Toxin HicA from Coriobacteriia, represented here by a sequence that may be a single domain, posed a problem of mixed chemistry. The surface in question combined nonpolar side chains, which favor burial, with charged ones, which are costly to bury without a partner. The binding effects and structures described here came from computation, and none was measured.

Target sequence: MPLIYRSAVKLIRARGGVFTGHDREHDEFTMPWGDRVMVPRHRGDLSSGVEQDIRRKVQGTRREGG

Starting antibody Fv: VH: EVQLVESGGGLVQPGRSLRLSCTTSGFTSSTSVTSWFRQAPGKGLEWVGFIVSDGEYVTAEYAAFVKGRFTISRDDSRSIAYLQMTSLKPEDTAVYYCSRADPKEPYFKYWGQGTLVTVSS VL: DILMTQTPLSLSVTPGQPASISCKSSQSLLRSSGKSSLYWYLQKPGQSPQLLIYEASNRLSGVPERFSGSGSGTDFTLKIRRVEAEDVGVYYCMQSVQLPATFGQGTKVEIK

Folding the sequences together gives this model.
């Protein structure tokens, strides 16, 4: 299922990520382990590449660990 | 200046409960991460859990060995975080530290002085 | 859980001489950003831990320049160029690339 902005933010917040700023096109979230996650600000589906990057970053490694 | 003070430690019998407090000052962000760590006498450091709030949602996660027995909560109006411990075991004997971080700063920078919990008959 | 292994566990150093502490992790500590989520702490006698190095190599403001961190992935080193009396205590590495955060066993540094 494609990921939209609100769902991406929900995944981030479920792992304790918090909003820490923005640039012109993205909102920045910081995970409790320090990783930065950039989420595009636009309506509609995130690209599969962006979605995959966000899902990887909320786990804290390139591969699921632990 | 950021300061953290743990309190509430003491001697308790196995199976009893105890609530630790972490009072903070000098933080202005509600999005700070508060972590609890512990150190058994003469041993190394061990992560217990954390709590973080973004002003709307509160998220807490715990180490497997204490999940179900310990609960972390916070009262932002008083700048206090709590570690509620139940069903205490002798292996829970340790100095308990709180640590707090603003997400925009290096994590785990600020630590309190610790409060000792002794679980013994 | 990621196992963190420190060597040596104890180190006696003549004042003014260098010291080197190794920390190895059982899994990579690289985050997606390319930074390693590795922290170095000093716990001086009777005190709480104090942060020295974050993200493997970044010295916290106020930490003397004689401390340096290096390494990436699974192998990390803390170096003290010229050990001083105030550097005695137990040094810990910690990872926070994933939960639970885990620490090495500690390296006790003493002056001889």
């Amino acid at each position: 299922m494609p990921l939209i902005y609100r769902s991406a933010v929900k995944l981030i917040r479920a792992r304790g990520g918090v909003f820490t700023g923005h640039d012109r096109e993205h909102d920045e979230f910081t995970m409790p382990w320090g990783d930065r996650v950039m989420v595009p600000r636009h309506r509609g589906d995130l690209s599969s590449g962006v979605e995959q990057d966000i899902r990887r970053k909320v786990q804290g490694t390139r591969r699921e660990g632990g | 200046e950021v300061q953290l003070v743990e309190s509430g430690g003491g001697l308790v019998q196995p199976g009893r409960s105890l609530r630790l407090s972490c009072t903070t000052s000098g933080f202005t962000s509600s999005t700070s991460v508060t972590s609890w760590f512990r150190q058994a006498p003469g041993k190394g450091l061990e992560w217990v859990g954390f709590i973080v709030s973004d002003g709307e949602y509160v998220t807490a996660e715990y180490a497997a060995f204490v999940k179900g027995r310990f609960t972390i909560s916070r009262d932002d109006s008083r700048s206090i975080a709590y570690l509620q411990m139940t069903s205490l075991k002798p292996e829970d004997t340790a100095v308990y530290y709180c640590s707090r971080a603003d997400p925009k700063e290096p994590y785990f920078k600020y630590w309190g002085q610790g409060t000792l919990v002794t679980v013994s008959s | 859980d990621i196992l963190m292994t420190q060597t040596p566990l104890s180190l006696s150093v003549t004042p003014g001489q260098p010291a080197s502490i190794s920390c190895k992790s059982s899994q990579s500590l690289l985050r997606s950003s390319g930074k390693s989520s590795l922290y170095w702490y000093l716990q001086k006698p009777g005190q709480s831990p104090q942060l020295l190095i974050y993200e493997a190599s970044n010295r916290l403001s106020g930490v003397p320049e004689r401390f340096s961190g290096s390494g990436s992935g699974t192998d990390f080193t803390l170096k003290i160029r010229r050990v001083e009396a105030e550097d005695v205590g137990v040094y810990y590495c910690m990872q926070s690339v994933q939960l639970p955060a885990t620490f090495g066993q500690g390296t006790k540094v003493e002056i001889k």

Numbering runs sequentially along each chain. Binder residues are marked VH or VL, and unmarked residues belong to the target. Each variant was built on the incumbent, the best design up to that point, and compared with it.

## Variant 1

VH V52I added a carbon in CDR-H2, VL Y39P replaced a CDR-L1 aromatic with proline, and VL V97T put a hydroxyl in CDR-L3. The starting design had no reliable placement on the target, so the old residues had no assignable contacts. Predicted affinity decreased. The variant could not be placed either, leaving the loss unexplained.

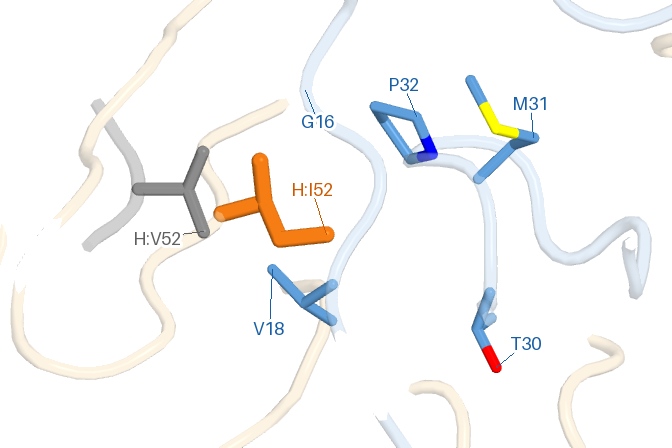
VH V52I near target G16, V18 and P32, with the old side chain gray, the new one orange and target residues blue. These views use one predicted model apiece and draw its polar contacts as dashes; the text counts only contacts that most of the models share.

## Variant 2

VH P103I and VH Y107W changed CDR-H3, while VL R31Q removed a positive charge from CDR-L1. Again, the original residues had no known partners. The combination was predicted to be damaging. No dependable binding geometry emerged to suggest why, and the starting design remained the incumbent.

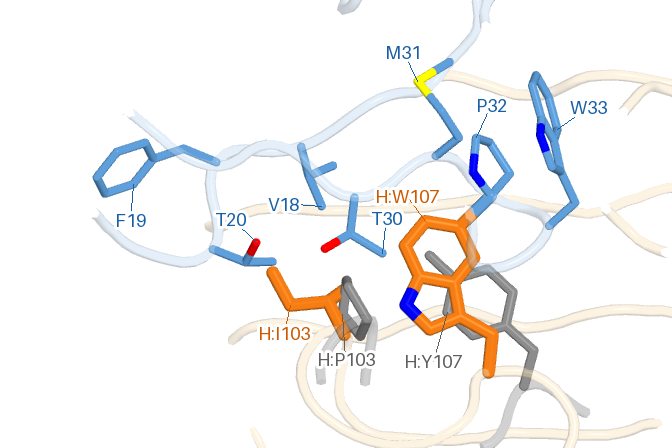
VH Y107W and VH P103I near target V18, T20, T30 and P32.

## Variant 3

VL S96M and VL V97Y enlarged two neighboring CDR-L3 residues, neither with established contacts. The pair was predicted to stabilize the complex and was carried forward.

A credible pose now appeared, with VL M96 lying against W33 and VL Y97 just grazing it. Flexible, nonpolar methionine plausibly fitted the tryptophan ring better than serine could, although the two substitutions were not separated.

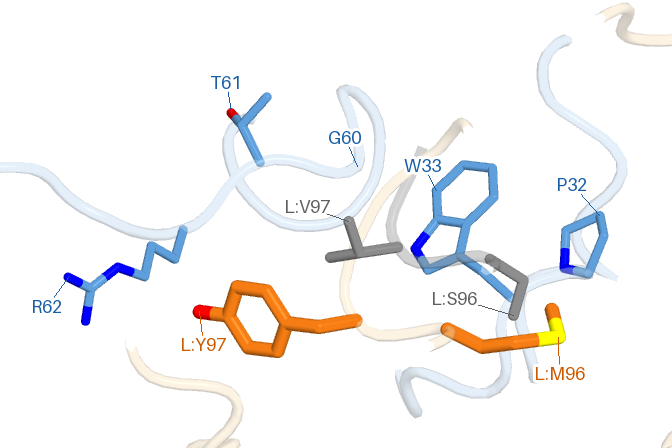
VL S96M and VL V97Y beside target P32, W33 and T61.

## Variant 4

VH V33D and VH F50Y added polarity to two residues that rested on P32, and VL Y97L replaced the tyrosine at the edge of W33. Predicted affinity fell sharply, and the pose became uncertain. A proline ring cannot satisfy a carboxylate or hydroxyl, so burying those groups may have been costly, though the leucine could also have contributed.

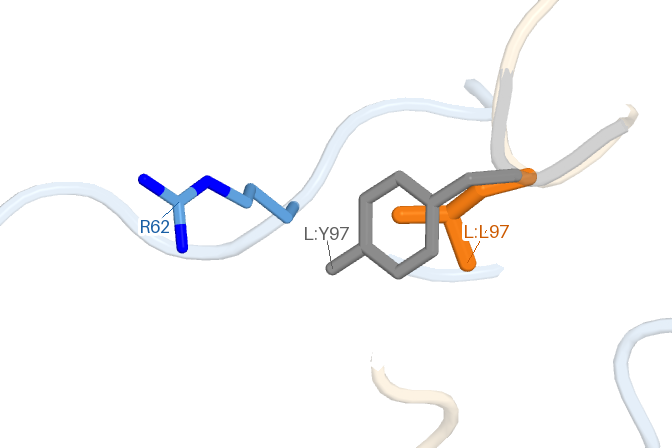
VL Y97L, overlaid on the incumbent's pose, near target R62.

## Variant 5

VH P103S replaced a proline touching V18. VL S37T and VL L99Y enlarged residues that met W33, the serine only marginally. The set was predicted to be severely damaging and left no trustworthy placement. Serine may have loosened CDR-H3, or tyrosine may have fitted poorly in the leucine's space.

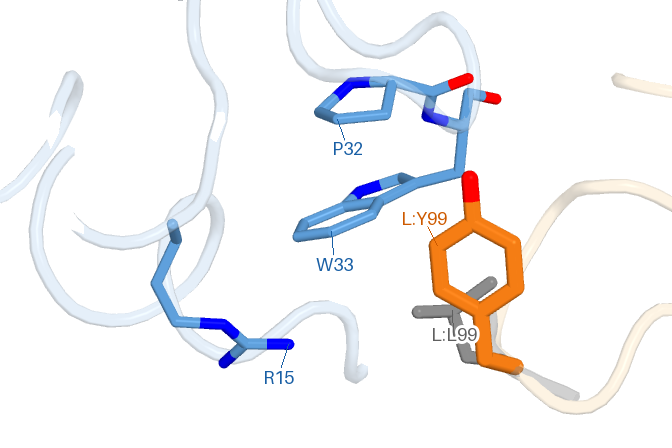
VL L99Y, overlaid on the incumbent's pose, with target R15, P32 and W33.

## Variant 6

VH A101F alone replaced a CDR-H3 alanine that had no consistent target contact. It was predicted to be advantageous, and this variant became the incumbent.

The new ring settled against P32, while VH P103 gained contact with T30 and a backbone hydrogen bond to R36. Aromatic rings pair well with proline, and the added bulk probably also helped seat the loop against the target's strands.

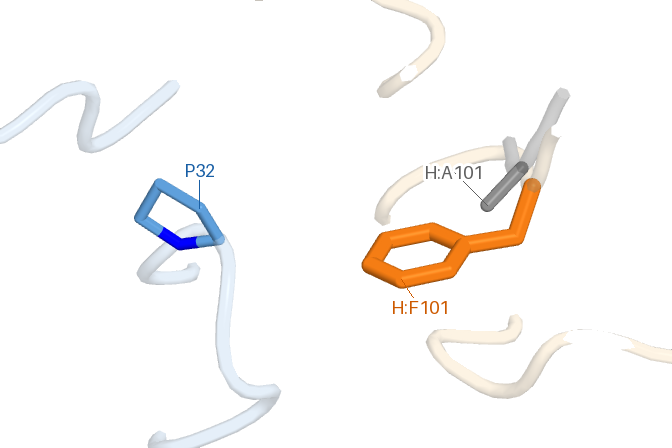
VH A101F beside target P32.

## Variant 7

VH D54L removed an aspartate that formed a salt bridge with R13. VL L99Q put an amide where leucine had contacted W33 and T61. Together they were predicted to destabilize the complex greatly, and no reliable pose survived. Either mismatch was a plausible cause: leucine could not balance the arginine's charge, and glutamine offered the tryptophan less nonpolar surface.

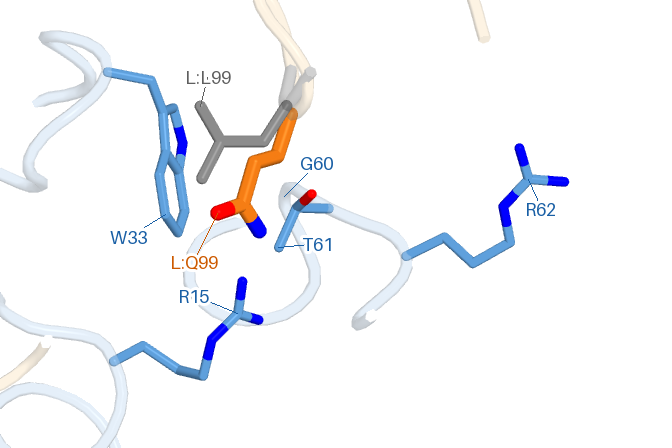
VL L99Q, overlaid on the incumbent's pose, among target W33, T61 and R62.

## Variant 8

VH D54Y exchanged the acidic partner of R13 for an aromatic, and VL P100K replaced a proline without persistent target contacts. Predicted affinity decreased steeply, with the binding geometry unresolved. Loss of the salt bridge would account for both replacements of VH D54, but removing the proline might also have reshaped CDR-L3.

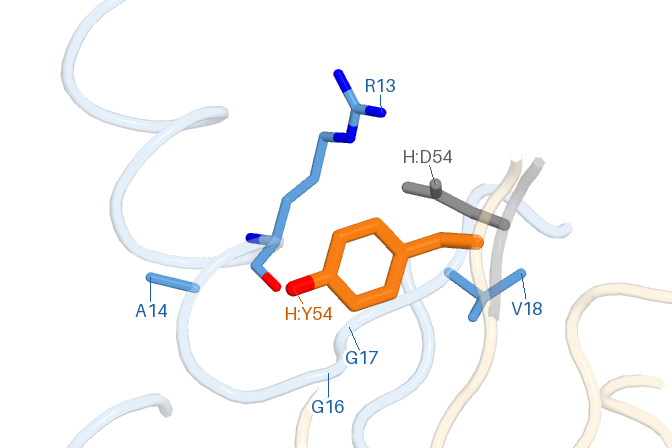
VH D54Y, overlaid on the incumbent's pose, near target R13, A14 and V18.

## Variant 9

VH Y57A truncated a tyrosine lying against R13. VL R31P replaced an arginine that packed and ion-paired with D35 and hydrogen-bonded to the W33 backbone. The pair was predicted to be highly damaging, and the Fv could no longer be placed with confidence. Proline could supply neither charge nor hydrogen-bond donor, and alanine probably left R13 less covered.

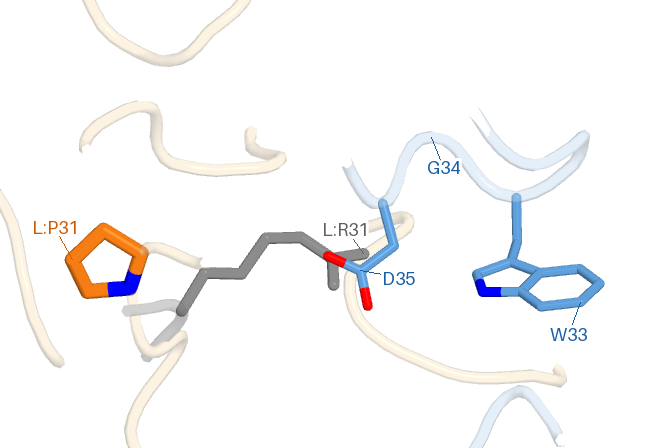
VL R31P near target W33, G34 and D35.

## Variant 10

VH K104I was the only substitution. The lysine had touched T20 and hydrogen-bonded to R36 through its backbone. A large decrease in affinity was predicted.

Isoleucine kept that bond but lost T20. The VH P103 hydrogen bond to R36 also disappeared, as did packing of VH P106 on R36 and VH T31 on V18. A shorter, β-branched side chain apparently could not reach T20 and unsettled the surrounding loops.

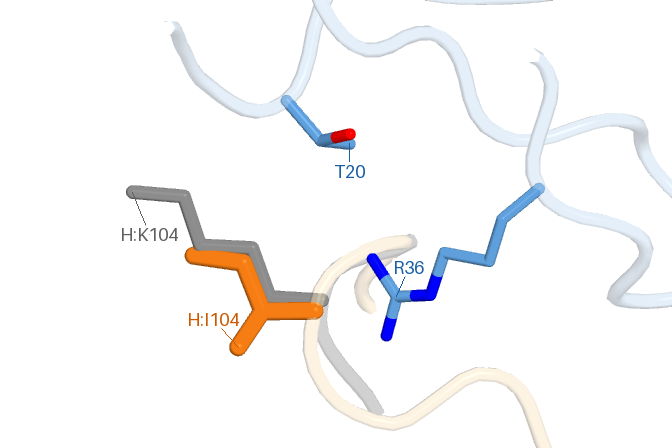
VH K104I with target T20 and R36.

## Variant 11

VH Y57W enlarged the ring against R13, VH K104S shortened the lysine contacting T20 and R36, and VL L99F replaced the leucine on W33 and T61. The complex was predicted to be strongly destabilized.

VH W57 touched K10 as well as R13, VH D54 added packing against R13, and VL F99 met P32 and W33 but left T61. VH S104 only brushed R36, while VH P106 lost T30 and R36. As with VH K104I, weakened CDR-H3 contacts offered a likely explanation, despite the gains elsewhere.

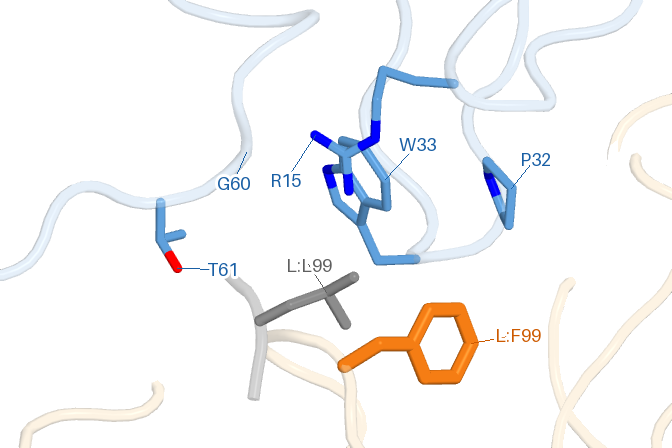
VL L99F among target P32, W33 and T61.

## Variant 12

VH Y57W was paired with VL R31H, changing the tyrosine on R13 and the arginine that engaged D35 and the W33 backbone. Predicted affinity dropped substantially, and no convincing pose remained. Histidine, shorter and mostly neutral, probably could not maintain the salt bridge, though the tryptophan's share of the loss was unknown.

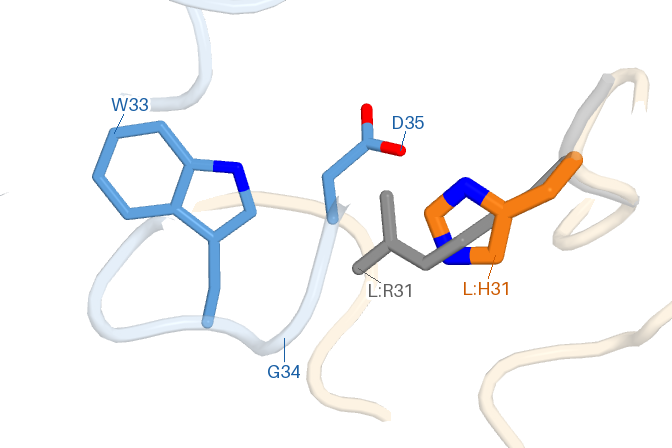
VL R31H, overlaid on the incumbent's pose, near target W33, G34 and D35.

## Variant 13

Three substitutions fell in CDR-H2: VH S53A at a position without steady contacts, VH Y57I against R13, and VH T59H against R15 and G16. Predicted affinity increased, and all three entered the incumbent.

VH I57 and VH H59 kept their predecessors' partners, and VH A53 still had none. VH V52 gained contact with P32, VH D54 with V18, and VL S32 hydrogen-bonded to K57. Meanwhile, VH E56 lost its salt bridge to R13 and VH F101 left P32. A small repositioning of the Fv seemed likely, with no single substitution identifiable as the cause.

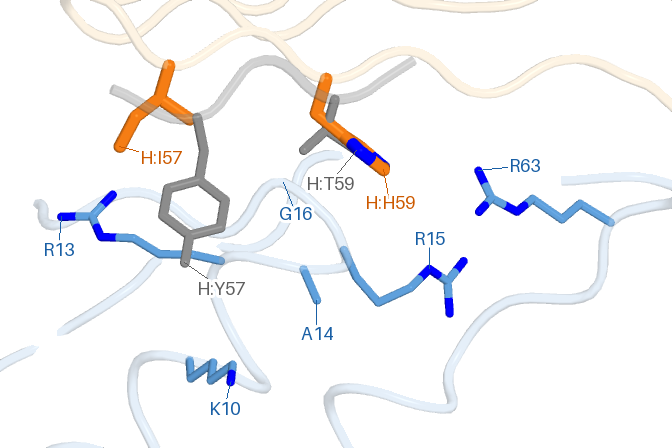
VH T59H and VH Y57I along target R13, R15 and G16.

## Variant 14

VH T31E added charge at a contact with V18, and VL Y97F removed a hydroxyl from a residue skimming W33 and G60. VL L99K replaced the leucine that lay on W33 and T61 and shared a main-chain hydrogen bond with R62. The trio was predicted to be very damaging and gave no dependable pose. Two new charges at largely nonpolar contacts may have been too costly to bury.

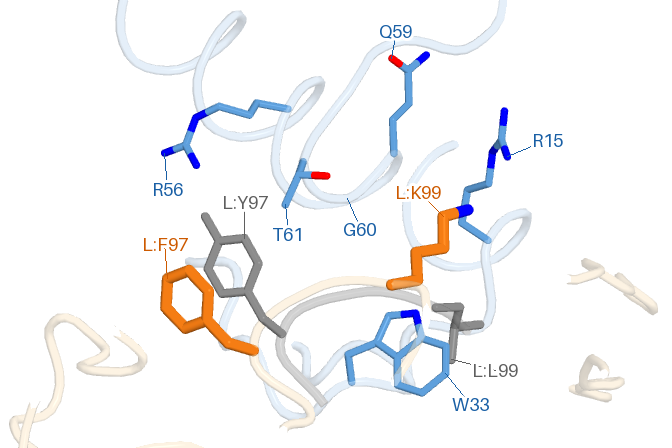
VL L99K and VL Y97F near target W33, G60 and T61.

## Variant 15

VH V52W enlarged a valine nestled against G16 and P32. VL R31N replaced the partner of D35 and the W33 backbone, and VL S32E replaced the serine hydrogen-bonded to K57. Predicted affinity decreased greatly, and the placement became unreliable. Tryptophan may have crowded the valine's niche, while asparagine could not ion-pair with D35. Any attraction between glutamate and K57 evidently did not compensate.

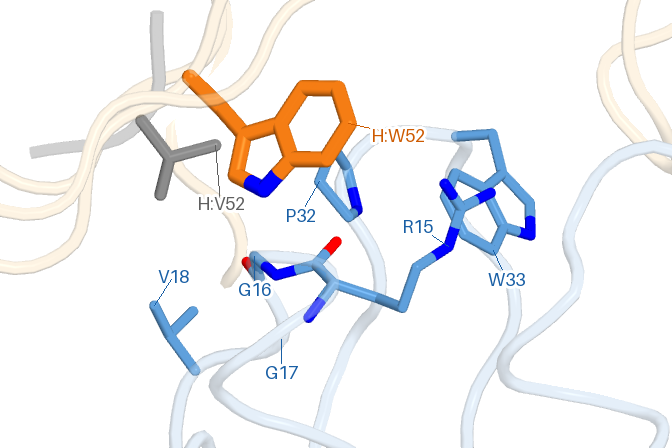
VH V52W near target G16, V18 and P32.

## What the target wanted

Variant 13 was the best design, carrying VH S53A, Y57I, T59H and A101F with VL S96M and V97Y. Its predicted affinity was far above that of the start, although its modelled interface was only moderately certain.

Final sequence: VH: EVQLVESGGGLVQPGRSLRLSCTTSGFTSSTSVTSWFRQAPGKGLEWVGFIVADGEIVHAEYAAFVKGRFTISRDDSRSIAYLQMTSLKPEDTAVYYCSRFDPKEPYFKYWGQGTLVTVSS VL: DILMTQTPLSLSVTPGQPASISCKSSQSLLRSSGKSSLYWYLQKPGQSPQLLIYEASNRLSGVPERFSGSGSGTDFTLKIRRVEAEDVGVYYCMQMYQLPATFGQGTKVEIK

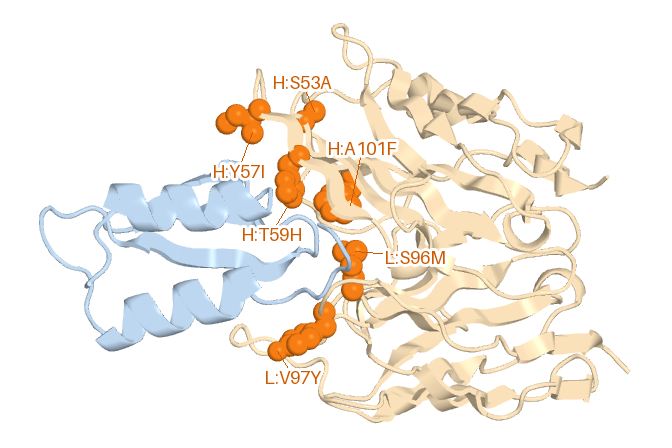
The final complex, with the target pale blue, the binder pale orange and side chains differing from the start as orange spheres.

The predictions favored a nonpolar center, with VH V33, F50 and V52 around P32 and aliphatic VL M96 and L99 against W33. Complementary charges bordered it: acidic VH D54 and framework VH E61 paired with R13 and R15, and basic VL R31 with D35. VH I57 and H59 added packing on those target arginines, and VL S32 supplied a hydrogen bond to K57.

Along the strands, the predictions favored CDR-H3 prolines at VH 103 and 106 against V18, T30 and R36, with the long VH K104 reaching T20 and the loop's backbone bonding to R36. Phenylalanine at VH 101 was favored over alanine, though its direct contact did not persist.

The clearest predicted change to avoid was VH K104I. Less certainly, because they were tried only in combinations, the predictions disfavored removing the VH D54 or VL R31 charges, replacing VL L99, enlarging VH V52, and placing polar or charged groups against P32, W33 or V18.